Biochemist: How does an antibody grip a site that mixes polar loops, backbone hydrogen-bonding groups and greasy side chains? That is the problem posed by this face of the bacterial leucine-responsive regulatory protein, where any polar group stripped of water needs a new partner.

The target sequence is: MAELDRIDHSIIRELQKHARITVTELASRVGLSKTPCQVRMRRLEEQGYITGYTALVNQTKLGQSHVAFAQVTLNDTSSNALAAFNNAVKQISAVEQCHMIAGNFDYLLKVRTRNMAEYRQVLGEQISALPHVLQTSTFVVMENVKDAGIS

The starting antibody Fv is: VH: QVQLVQSGGGLVQPGGSLRVSCAASGFTSSNKGLDWVRQAPGKGFEWVGRSRKNPLGVTTEYAASVRGRFTISRHTSEDLLYLELNTVKTEDTAVYFCARWSSYLKKEKKKYEKEMIWGQGTMVTVSS VL: DIQMTQSPSSVSASVGDRVIITCRASQGIFNNLAWYQQKPGRAPRLLIYDVSKLASGVPSRFSGRGSGTEFTLTINSLQPEDFATYYCQQLQGNSRTFGGGTKVEIK

Backbone model:
């Protein structure tokens, strides 16, 4: 069965709230015993509904408090040019997100660095050197108000 | 090899209309972006607007001084762009340039370099 | 709009002199600065993009520096062909504004 039922949705919702919840507690919350819950969790992972688990990290405490968004415009937006850019941007560790945009620029990048000086180095040496990059515009984040969503 | 060739221009009365054209040749990029920039006699430069095309459509942007009066449009060939000046004022008197940024791979250096190609300029004179 | 203030408005210099031209932006523009050269009756020529990168065919006597809101163009040994007017341009904002220009004249 390719479709999810109510219990599958409940499992996903609980795991999104508390990824380290015990299987016993998760099962109790969704109305299952332990074994059926484990089977469903494994199936959700195998079928790609759950793609992984990660830690939410206080990046400021790790010295990575500078966030900027870069708008990127390419000289060439053919399929080959986009593929070249996409492959290259994935290699830049400071780039936390990269989205192709419908509008007057082509990509929006979320870039995390230690400070403005490191950002300028990443912008000039890595982002500006990406394939087909013609122009960038930068907007520095003054405050992270909310960052809860994925996708 | 790559070039921008301008045409049109001339004398127009205040409140009138006029078109200038910019033909691009030799460019290989699919972006087909182009800027319009003007220079009043004896003065510096003012960016007027720009048009670019990507797979999702055509975008245009205008300077506040001309928004609502000037229109950038494209010929169906996409290599010919127009700047239509409507409701012109004496302060619109200038040499109008089209210009295009390009980025290209310099294989000898294994990195992308940028250039900006300018058209030769077209004089527009607005006088009563 | 981001305003660009360029100084000096003119400079008198001799062949071989070092010339420094400054642009100040009204707000941070990161690496989005270009420099142009214009001779009378001609279209401008790109000299420098991204603050410090030389355009193709531009001699190494030209250099650009700066960050944030302050940027400089330096001509290290002025040549006869360098007598011209120079302009900066910011590319961070939508308006892509130019500096007022600096005329470099023979002394």
């Amino acid at each position: 069965m390719a479709e999810l039922d109510r219990i599958d949705h409940s499992i996903i919702r609980e795991l999104q709230k508390h990824a380290r919840i015990t299987v016993t507690e998760l099962a109790s919350r969704v109305g299952l015993s332990k074994t059926p819950c484990q089977v469903r969790m494994r199936r959700l992972e195998e079928q790609g509904y759950i793609t992984g688990y990660t830690a939410l990290v206080n990046q400021t405490k790790l010295g990575q408090s500078h966030v900027a968004f870069a708008q990127v415009t390419l000289n060439d937006t053919s399929s080959n040019a986009l593929a070249a850019f996409n492959n290259a941007v994935k290699q830049i560790s400071a780039v936390e997100q990269c989205h192709m945009i419908a509008g007057n620029f082509d990509y929006l990048l979320k870039v995390r660095t230690r400070n403005m000086a490191e950002y300028r180095q990443v912008l000039g040496e890595q982002i500006s050197a990406l394939p087909h990059v013609l122009q960038t515009s930068t907007f520095v984040v003054m405050e992270n108000v909310k960052d809860a969503g994925i996708s | 090899q790559v070039q921008l060739v301008q045409s049109g221009g001339g004398l127009v009365q205040p409140g009138g209309s006029l078109r200038v054209s910019c033909a691009a040749s030799g460019f290989t990029s699919s972006n087909k972006g182009l800027d319009w920039v003007r220079q009043a006699p004896g003065k510096g430069f003012e960016w007027v607007g720009r048009s670019r095309k990507n797979p999702l459509g055509v975008t245009t942007e205008y300077a506040a001084s001309v928004r609502g009066r000037f229109t950038i449009s494209r010929h169906t060939s996409e290599d010919l762009l127009y700047l239509e000046l409507n409701t012109v004022k004496t302060e619109d008197t200038a040499v109008y340039f089209c210009a295009r940024w390009s980025s290209y791979l310099k294989k000898e250096k294994k990195k992308y370099e940028k250039e900006m190609i300018w058209g030769q300029g077209t004089m527009v004179t607005v006088s009563s | 709009d981001i305003q660009m203030t360029q100084s000096p408005s003119s400079v008198s210099a001799s062949v071989g002199d070092r010339v420094i031209i400054t642009c100040r932006a009204s707000q941070g523009i990161f690496n989005n600065l270009a420099w142009y050269q214009q001779k009378p009756g001609r279209a401008p020529r790109l000299l420098i993009y991204d603050v410090s990168k030389l355009a193709s065919g531009v001699p190494s006597r030209f250099s650009g520096r700066g960050s944030g809101t302050e940027f400089t163009l330096t001509i290290n040994s002025l040549q006869p062909e360098d007598f011209a007017t120079y302009y900066c341009q910011q590319l961070q904002g939508n308006s892509r504004t130019f500096g007022g220009g600096t005329k470099v004249e023979i002394k």

Structural biologist: Every structure here is computed, and every effect on binding is an estimate untested by experiment. H: and L: mark the binder's heavy and light chains, and unprefixed residues belong to the target. Numbering is sequential along each chain, following no antibody scheme.

Biochemist: The starting design is our baseline. H:Arg50 hydrogen-bonds to Gln135, and L:Asn32 to the Thr136 backbone. Is threonine in place of H:Arg50, with aspartate in place of L:Asn32, a gain or a loss?

Structural biologist: A predicted loss. The aspartate keeps the backbone bond and lies against Gln135 and Thr136, but the threonine makes no lasting contact. Losing arginine's reach or partly burying a new charge could be responsible.

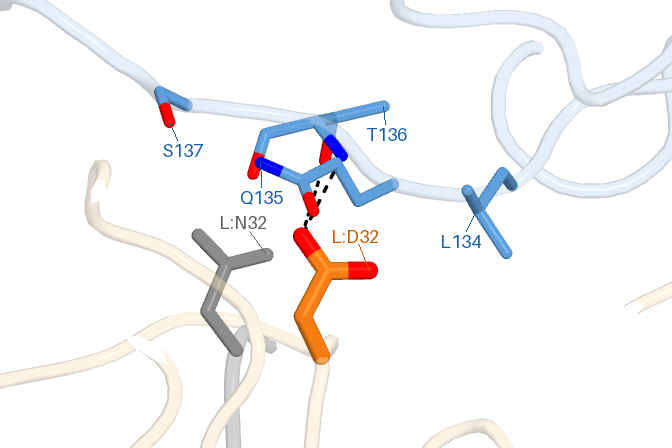
Aspartate in place of L:Asn32 near Gln135 and Thr136, with the old side chain gray, the new one orange and target residues blue. Here and below, any dashes link polar atoms that lie close in one sampled model; the text follows the consensus of the predictions, so the two can differ.

Biochemist: H:Ser30 hydrogen-bonds to Asp76, Thr77 and Ser78, while H:Tyr112 rests on Pro131 and His132. Does arginine in place of H:Ser30, with methionine in place of H:Tyr112, cost us anything?

Structural biologist: Yes, predicted binding drops. Both new residues only graze the target. Arginine is probably too long for serine's close-range bonds, and methionine lacks tyrosine's flat face.

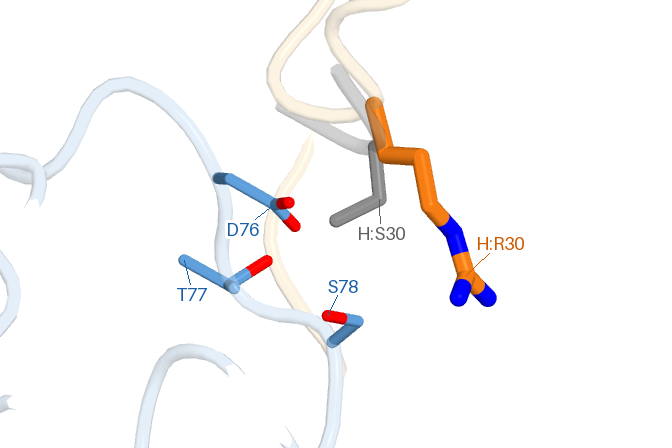
Arginine in place of H:Ser30, beside Asp76, Thr77 and Ser78.

Biochemist: L:Phe30 nestles among Met116, Tyr119, Thr138 and Val140, and L:Asp50 brushes Ser128. Would leucine in place of L:Phe30, with threonine in place of L:Asp50, disrupt binding?

Structural biologist: Yes, severely, by prediction. No reliable pose emerges, so there are no new contacts to read. I suspect the missing ring, given how much it touches, but the substitutions aren't separated.

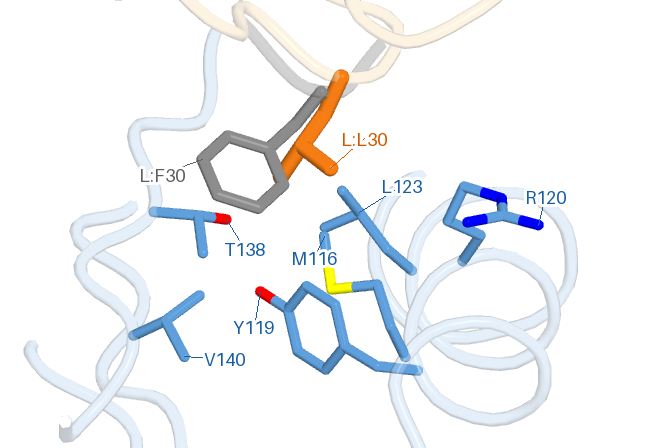
Leucine in place of L:Phe30, with Met116, Tyr119, Thr138 and Val140.

Biochemist: H:Pro55, in CDR-H2, leans on Thr77, and H:Tyr112, in CDR-H3, on Pro131 and His132. With arginine in place of H:Pro55 and tryptophan in place of H:Tyr112, is binding more or less avid?

Structural biologist: More avid, the model suggests, and this becomes the baseline. Tryptophan covers the same two residues, while arginine merely skims Thr77 and Leu82. The broader ring may bury more surface, though neither substitution can take the credit alone.

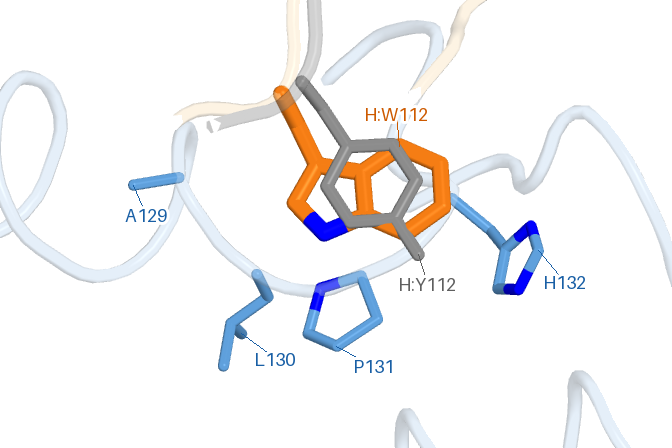
Tryptophan in place of H:Tyr112, beside Pro131 and His132.

Biochemist: H:Lys114 lies against Leu134 and bonds to its backbone, and L:Phe30 occupies its largely hydrophobic patch. Would tyrosine in place of H:Lys114, with isoleucine in place of L:Phe30, loosen the grip?

Structural biologist: Yes, the predicted grip loosens greatly. Without a trustworthy pose, I can only guess that giving up both the lysine's bond and the aromatic ring removes too much support.

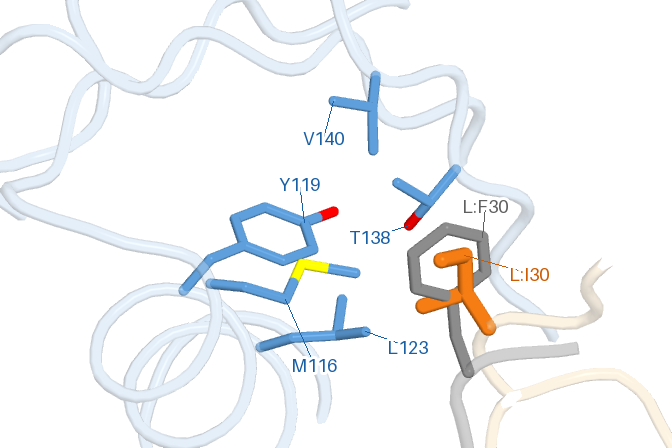
Isoleucine in place of L:Phe30, with Met116, Tyr119, Thr138 and Val140.

Biochemist: H:Gly33 has no stable contact, and H:Ser102 just reaches Asn75 and Leu134. Is alanine in place of H:Gly33, with glycine in place of H:Ser102, a gain or a loss?

Structural biologist: A wash in the predictions, so the baseline stands. Alanine makes no lasting contact and glycine grazes the same pair, so the target presumably sees little difference.

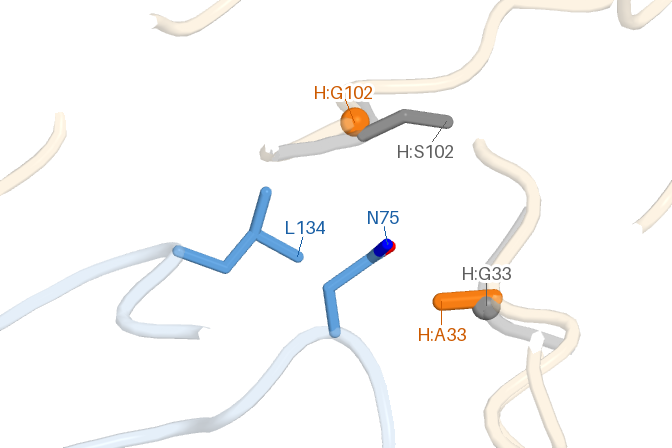
Glycine in place of H:Ser102 and alanine in place of H:Gly33, near Asn75 and Leu134.

Biochemist: H:Ser29 touches Asn75 and bonds to its backbone, whereas H:Lys106 has no regular partner on the target. Does leucine in place of H:Ser29, with asparagine in place of H:Lys106, cost anything?

Structural biologist: No, computed binding holds, though neither is kept. Neither new residue engages the target, and a few contacts elsewhere lapse. New bonds between H:Asn31 and Thr77 may compensate.

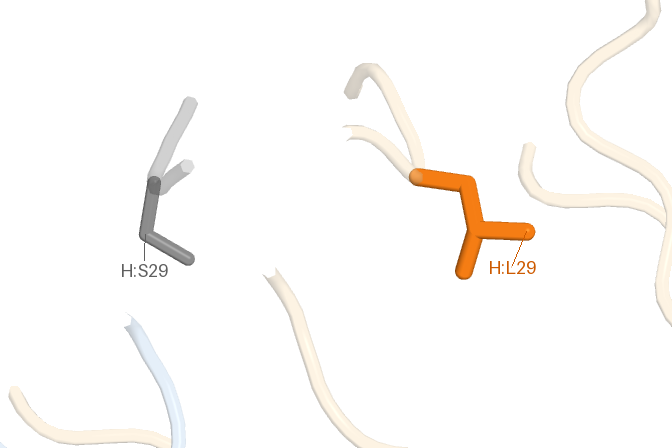
Leucine in place of H:Ser29, with the old binder overlaid on the new pose and no target residue near enough to draw.

Biochemist: Again, H:Ser102 skims Asn75 and Leu134, and L:Phe30 sits in its patch. Would asparagine in place of H:Ser102, with tyrosine in place of L:Phe30, disrupt binding?

Structural biologist: No, modelled binding looks undisturbed, and the baseline stays. Asparagine hydrogen-bonds to Asn75, and tyrosine retains Met116, Thr138 and Val140. Compared with leucine and isoleucine, this suggests that an aromatic ring suits the patch.

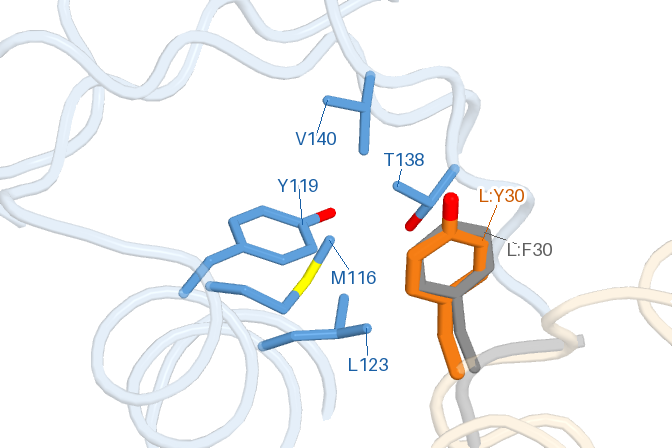
Tyrosine in place of L:Phe30, among Met116, Tyr119, Thr138 and Val140.

Biochemist: H:Arg55 has only glancing contact with Thr77 and Leu82. With isoleucine in place of both H:Arg55 and the well-packed L:Phe30, is binding more or less avid?

Structural biologist: Less avid, as computed. H:Ile55 brushes Met100. L:Ile30 meets Leu123 and Thr138 and bonds through its backbone to Arg120, but L:Gln92 loses bonds to Ser137 and Thr138. A branched side chain may seat the light chain differently. Since a pose survives here, L:Ile30 alone probably doesn't explain the earlier collapse.

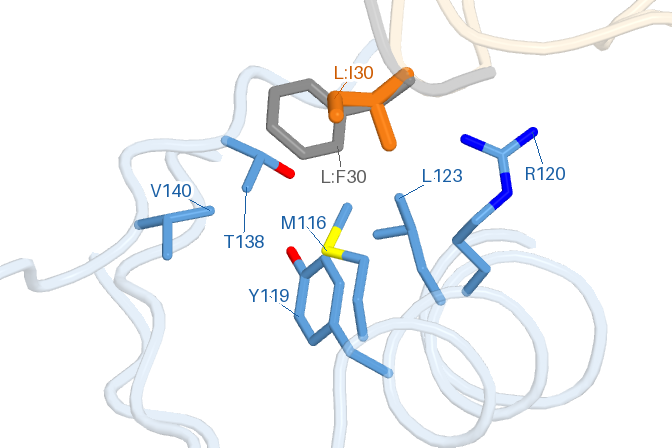
Isoleucine in place of L:Phe30, near Arg120, Leu123 and Thr138.

Biochemist: H:Ser29 holds Asn75, while L:Asn31 touches Leu123 and bonds to Ser128. Would glycine in place of H:Ser29, with phenylalanine in place of L:Asn31, lose grip?

Structural biologist: No, the expected grip is about the same, so neither carries forward. Glycine grazes Asn75 and Asp76, and phenylalanine lies along the helix at Arg120, Leu123 and Gly124. That packing, plus new heavy-chain bonds elsewhere, may offset the lost hydrogen bonds.

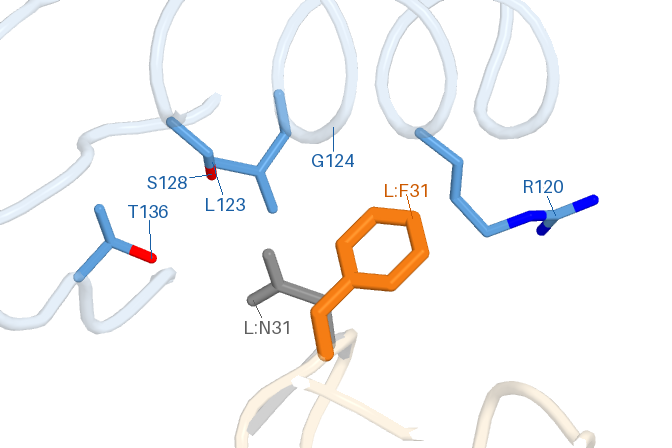
Phenylalanine in place of L:Asn31, beside Arg120, Leu123, Gly124 and Ser128.

Biochemist: H:Trp112 covers Pro131 and His132, and the L:Leu91 backbone bonds to Gln135. Is serine in place of H:Trp112, with threonine in place of L:Leu91, a gain or a loss?

Structural biologist: A loss, the model indicates. Serine bonds to the backbones of Ala129, Leu130 and His132, while threonine drops the Gln135 bond and skims Thr136 and Ser137. The new bonds, which compete with water, apparently don't repay what is surrendered.

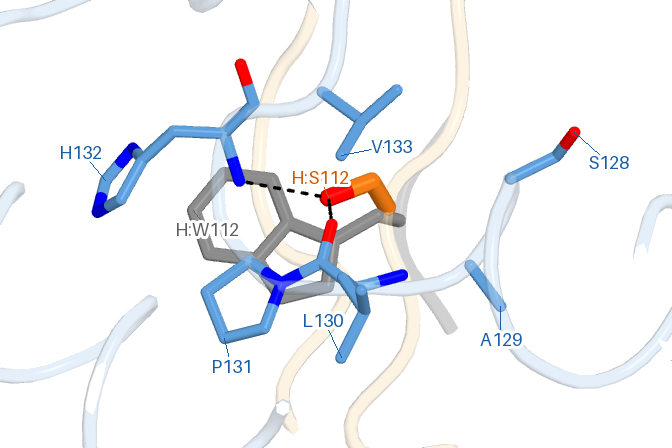
Serine in place of H:Trp112, alongside Ala129, Leu130, Pro131 and His132.

Biochemist: L:Asn31 contacts Leu123 and Ser128, and L:Arg96 hydrogen-bonds to Gln135. Does proline in place of L:Asn31, with threonine in place of L:Arg96, cost us binding?

Structural biologist: No, it gains predicted binding and becomes the baseline. Proline keeps Leu123, and threonine has no steady partner. H:Asn31 picks up Thr77 and Ser78, while L:Phe30 leaves Met116 and Thr138. Proline may stiffen CDR-L1, or removing arginine may let the Fv resettle; the contacts can't decide.

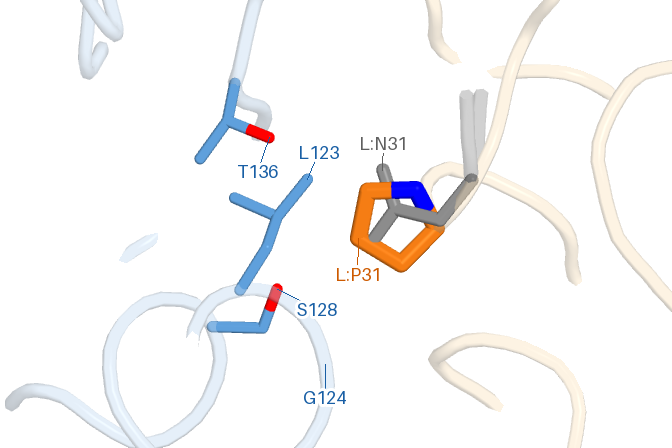
Proline in place of L:Asn31, near Leu123, Gly124 and Ser128.

Biochemist: H:Arg52 touches Thr73, bonds to the Asn104 backbone and forms a salt bridge with Asp106. L:Asp50 brushes Ser128. Would alanine in place of both H:Arg52 and L:Asp50 disrupt binding?

Structural biologist: No, predicted binding hardly moves, and the baseline stays. H:Ala52 loses those contacts, and L:Ala50 still brushes Ser128. Perhaps the salt bridge only just repays its desolvation, or new bonds from H:Asn31 to Thr77 and H:Arg50 to Asn75 compensate.

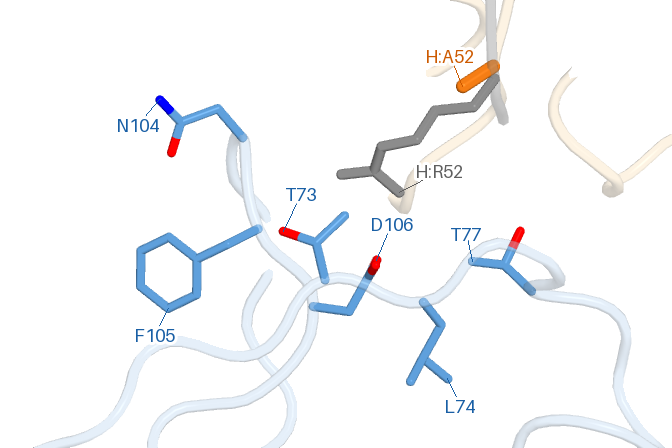
Alanine in place of H:Arg52, with Thr73, Asn104 and Asp106.

Biochemist: H:Arg52 therefore keeps its three partners, and nearby H:Asn54 bonds to the Gly103 backbone. With phenylalanine in place of H:Arg52 and leucine in place of H:Asn54, is binding more or less avid?

Structural biologist: Less avid in the model. Phenylalanine meets Thr73 and Leu134, and leucine meets Asn104, but the polar bonds vanish, as do backbone bonds from H:Asn31 to Thr77 and H:Gly33 to Asn75. Since alanine is tolerated at H:52, I suspect hydrophobic bulk or the loss of H:Asn54.

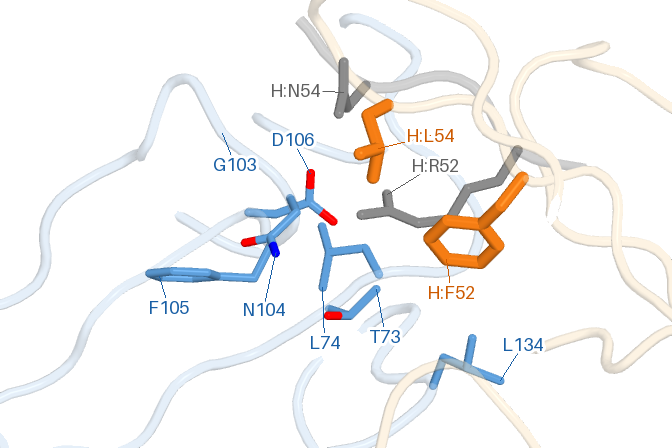
Phenylalanine in place of H:Arg52 and leucine in place of H:Asn54, near Thr73, Gly103, Asn104 and Leu134.

Biochemist: H:Asn31 rests on Thr77 and Ser78, pairing backbones with Thr77, and L:Gln92 bonds to Ser137. Would glycine in place of H:Asn31, with tyrosine in place of L:Gln92, weaken the grip?

Structural biologist: No, the computed grip is much the same, leaving the baseline unchanged. Glycine preserves the backbone bond, which needs no side chain, and tyrosine lies against Ser137, plausibly trading a hydrogen bond for packing.

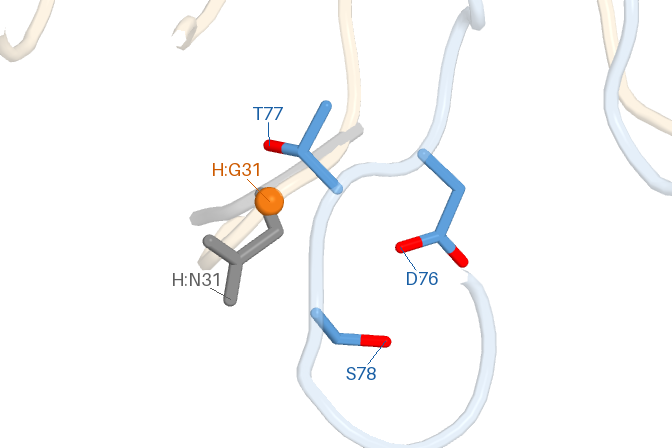
Glycine in place of H:Asn31, beside Asp76, Thr77 and Ser78.

Biochemist: H:Gly33 now bonds through its backbone to Asn75, and H:Ser103 touches His132 and bonds to its backbone. Is serine in place of H:Gly33, with lysine in place of H:Ser103, a gain or a loss?

Structural biologist: A loss is expected. Lysine keeps touching His132 and reaches the Ser128 and Val133 backbones, but H:Ser33 lets go of Asn75, and its neighbors lose contacts with Asp76, Thr77 and Ser78. Loosening CDR-H1 probably outweighs the new bonds.

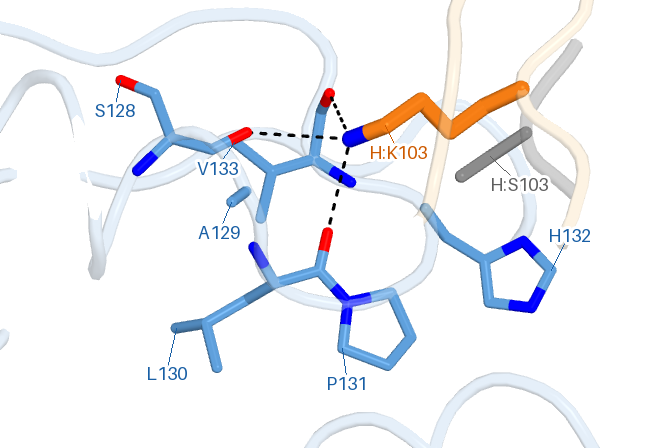
Lysine in place of H:Ser103, near Ser128, His132 and Val133.

Biochemist: H:Lys32 forms a salt bridge with Asp76, and H:Ser103 holds His132. Does tyrosine in place of H:Lys32, with leucine in place of H:Ser103, cost anything?

Structural biologist: Yes, modelled binding falls. Leucine contacts Asn75, His132, Val133 and Leu134, but tyrosine only grazes Asn75. The salt bridge goes, along with CDR-H1's backbone pairing to Asn75 and Thr77, and the added packing seemingly can't replace them.

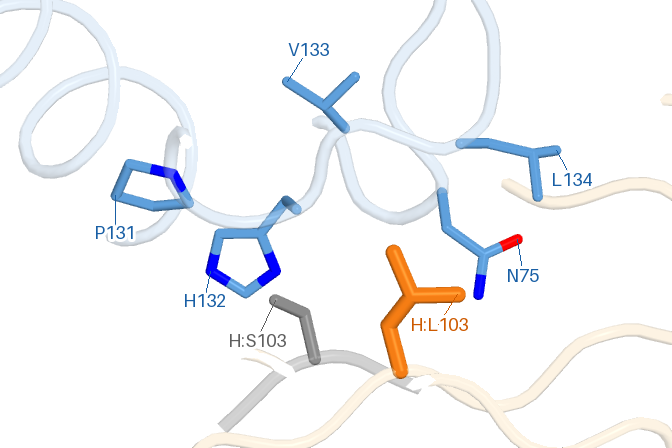
Leucine in place of H:Ser103, among Asn75, His132, Val133 and Leu134.

Biochemist: Which design comes out best overall?

Structural biologist: The one carrying H:Arg55, H:Trp112, L:Pro31 and L:Thr96. Its predicted binding is far better than the starting design's, with moderate confidence in the interface.

Its sequence is: VH: QVQLVQSGGGLVQPGGSLRVSCAASGFTSSNKGLDWVRQAPGKGFEWVGRSRKNRLGVTTEYAASVRGRFTISRHTSEDLLYLELNTVKTEDTAVYFCARWSSYLKKEKKKWEKEMIWGQGTMVTVSS VL: DIQMTQSPSSVSASVGDRVIITCRASQGIFPNLAWYQQKPGRAPRLLIYDVSKLASGVPSRFSGRGSGTEFTLTINSLQPEDFATYYCQQLQGNSTTFGGGTKVEIK

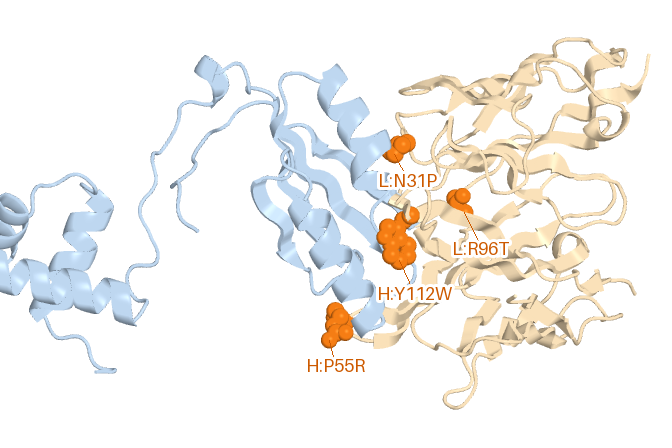
The whole final complex, with the target pale blue, the binder pale orange and side chains that differ from the start as orange spheres.

Biochemist: So what does this target want from a binder?

Structural biologist: The predictions favor two aromatic anchors: a broad ring at H:112 against Pro131 and His132, and phenylalanine or tyrosine at L:30, which ends up on the helix at Arg120, Leu123 and Gly124. They also favor CDR-H1 lying close along the polar loop, with backbone bonds from H:31 and H:Gly33, and H:Lys32 facing Asp76. Small polar residues suit H:30, H:54, H:103 and L:32, while H:Lys114 reaches target backbone. Proline at L:31 and threonine at L:96 are favored as a pair.

Because the substitutions come in pairs, each preference is an inference. Still, the predictions argue against nonaromatic replacements for either anchor, bulky hydrophobes at H:52 and H:54 together, and extra contacts at H:103 that come with a loosened CDR-H1.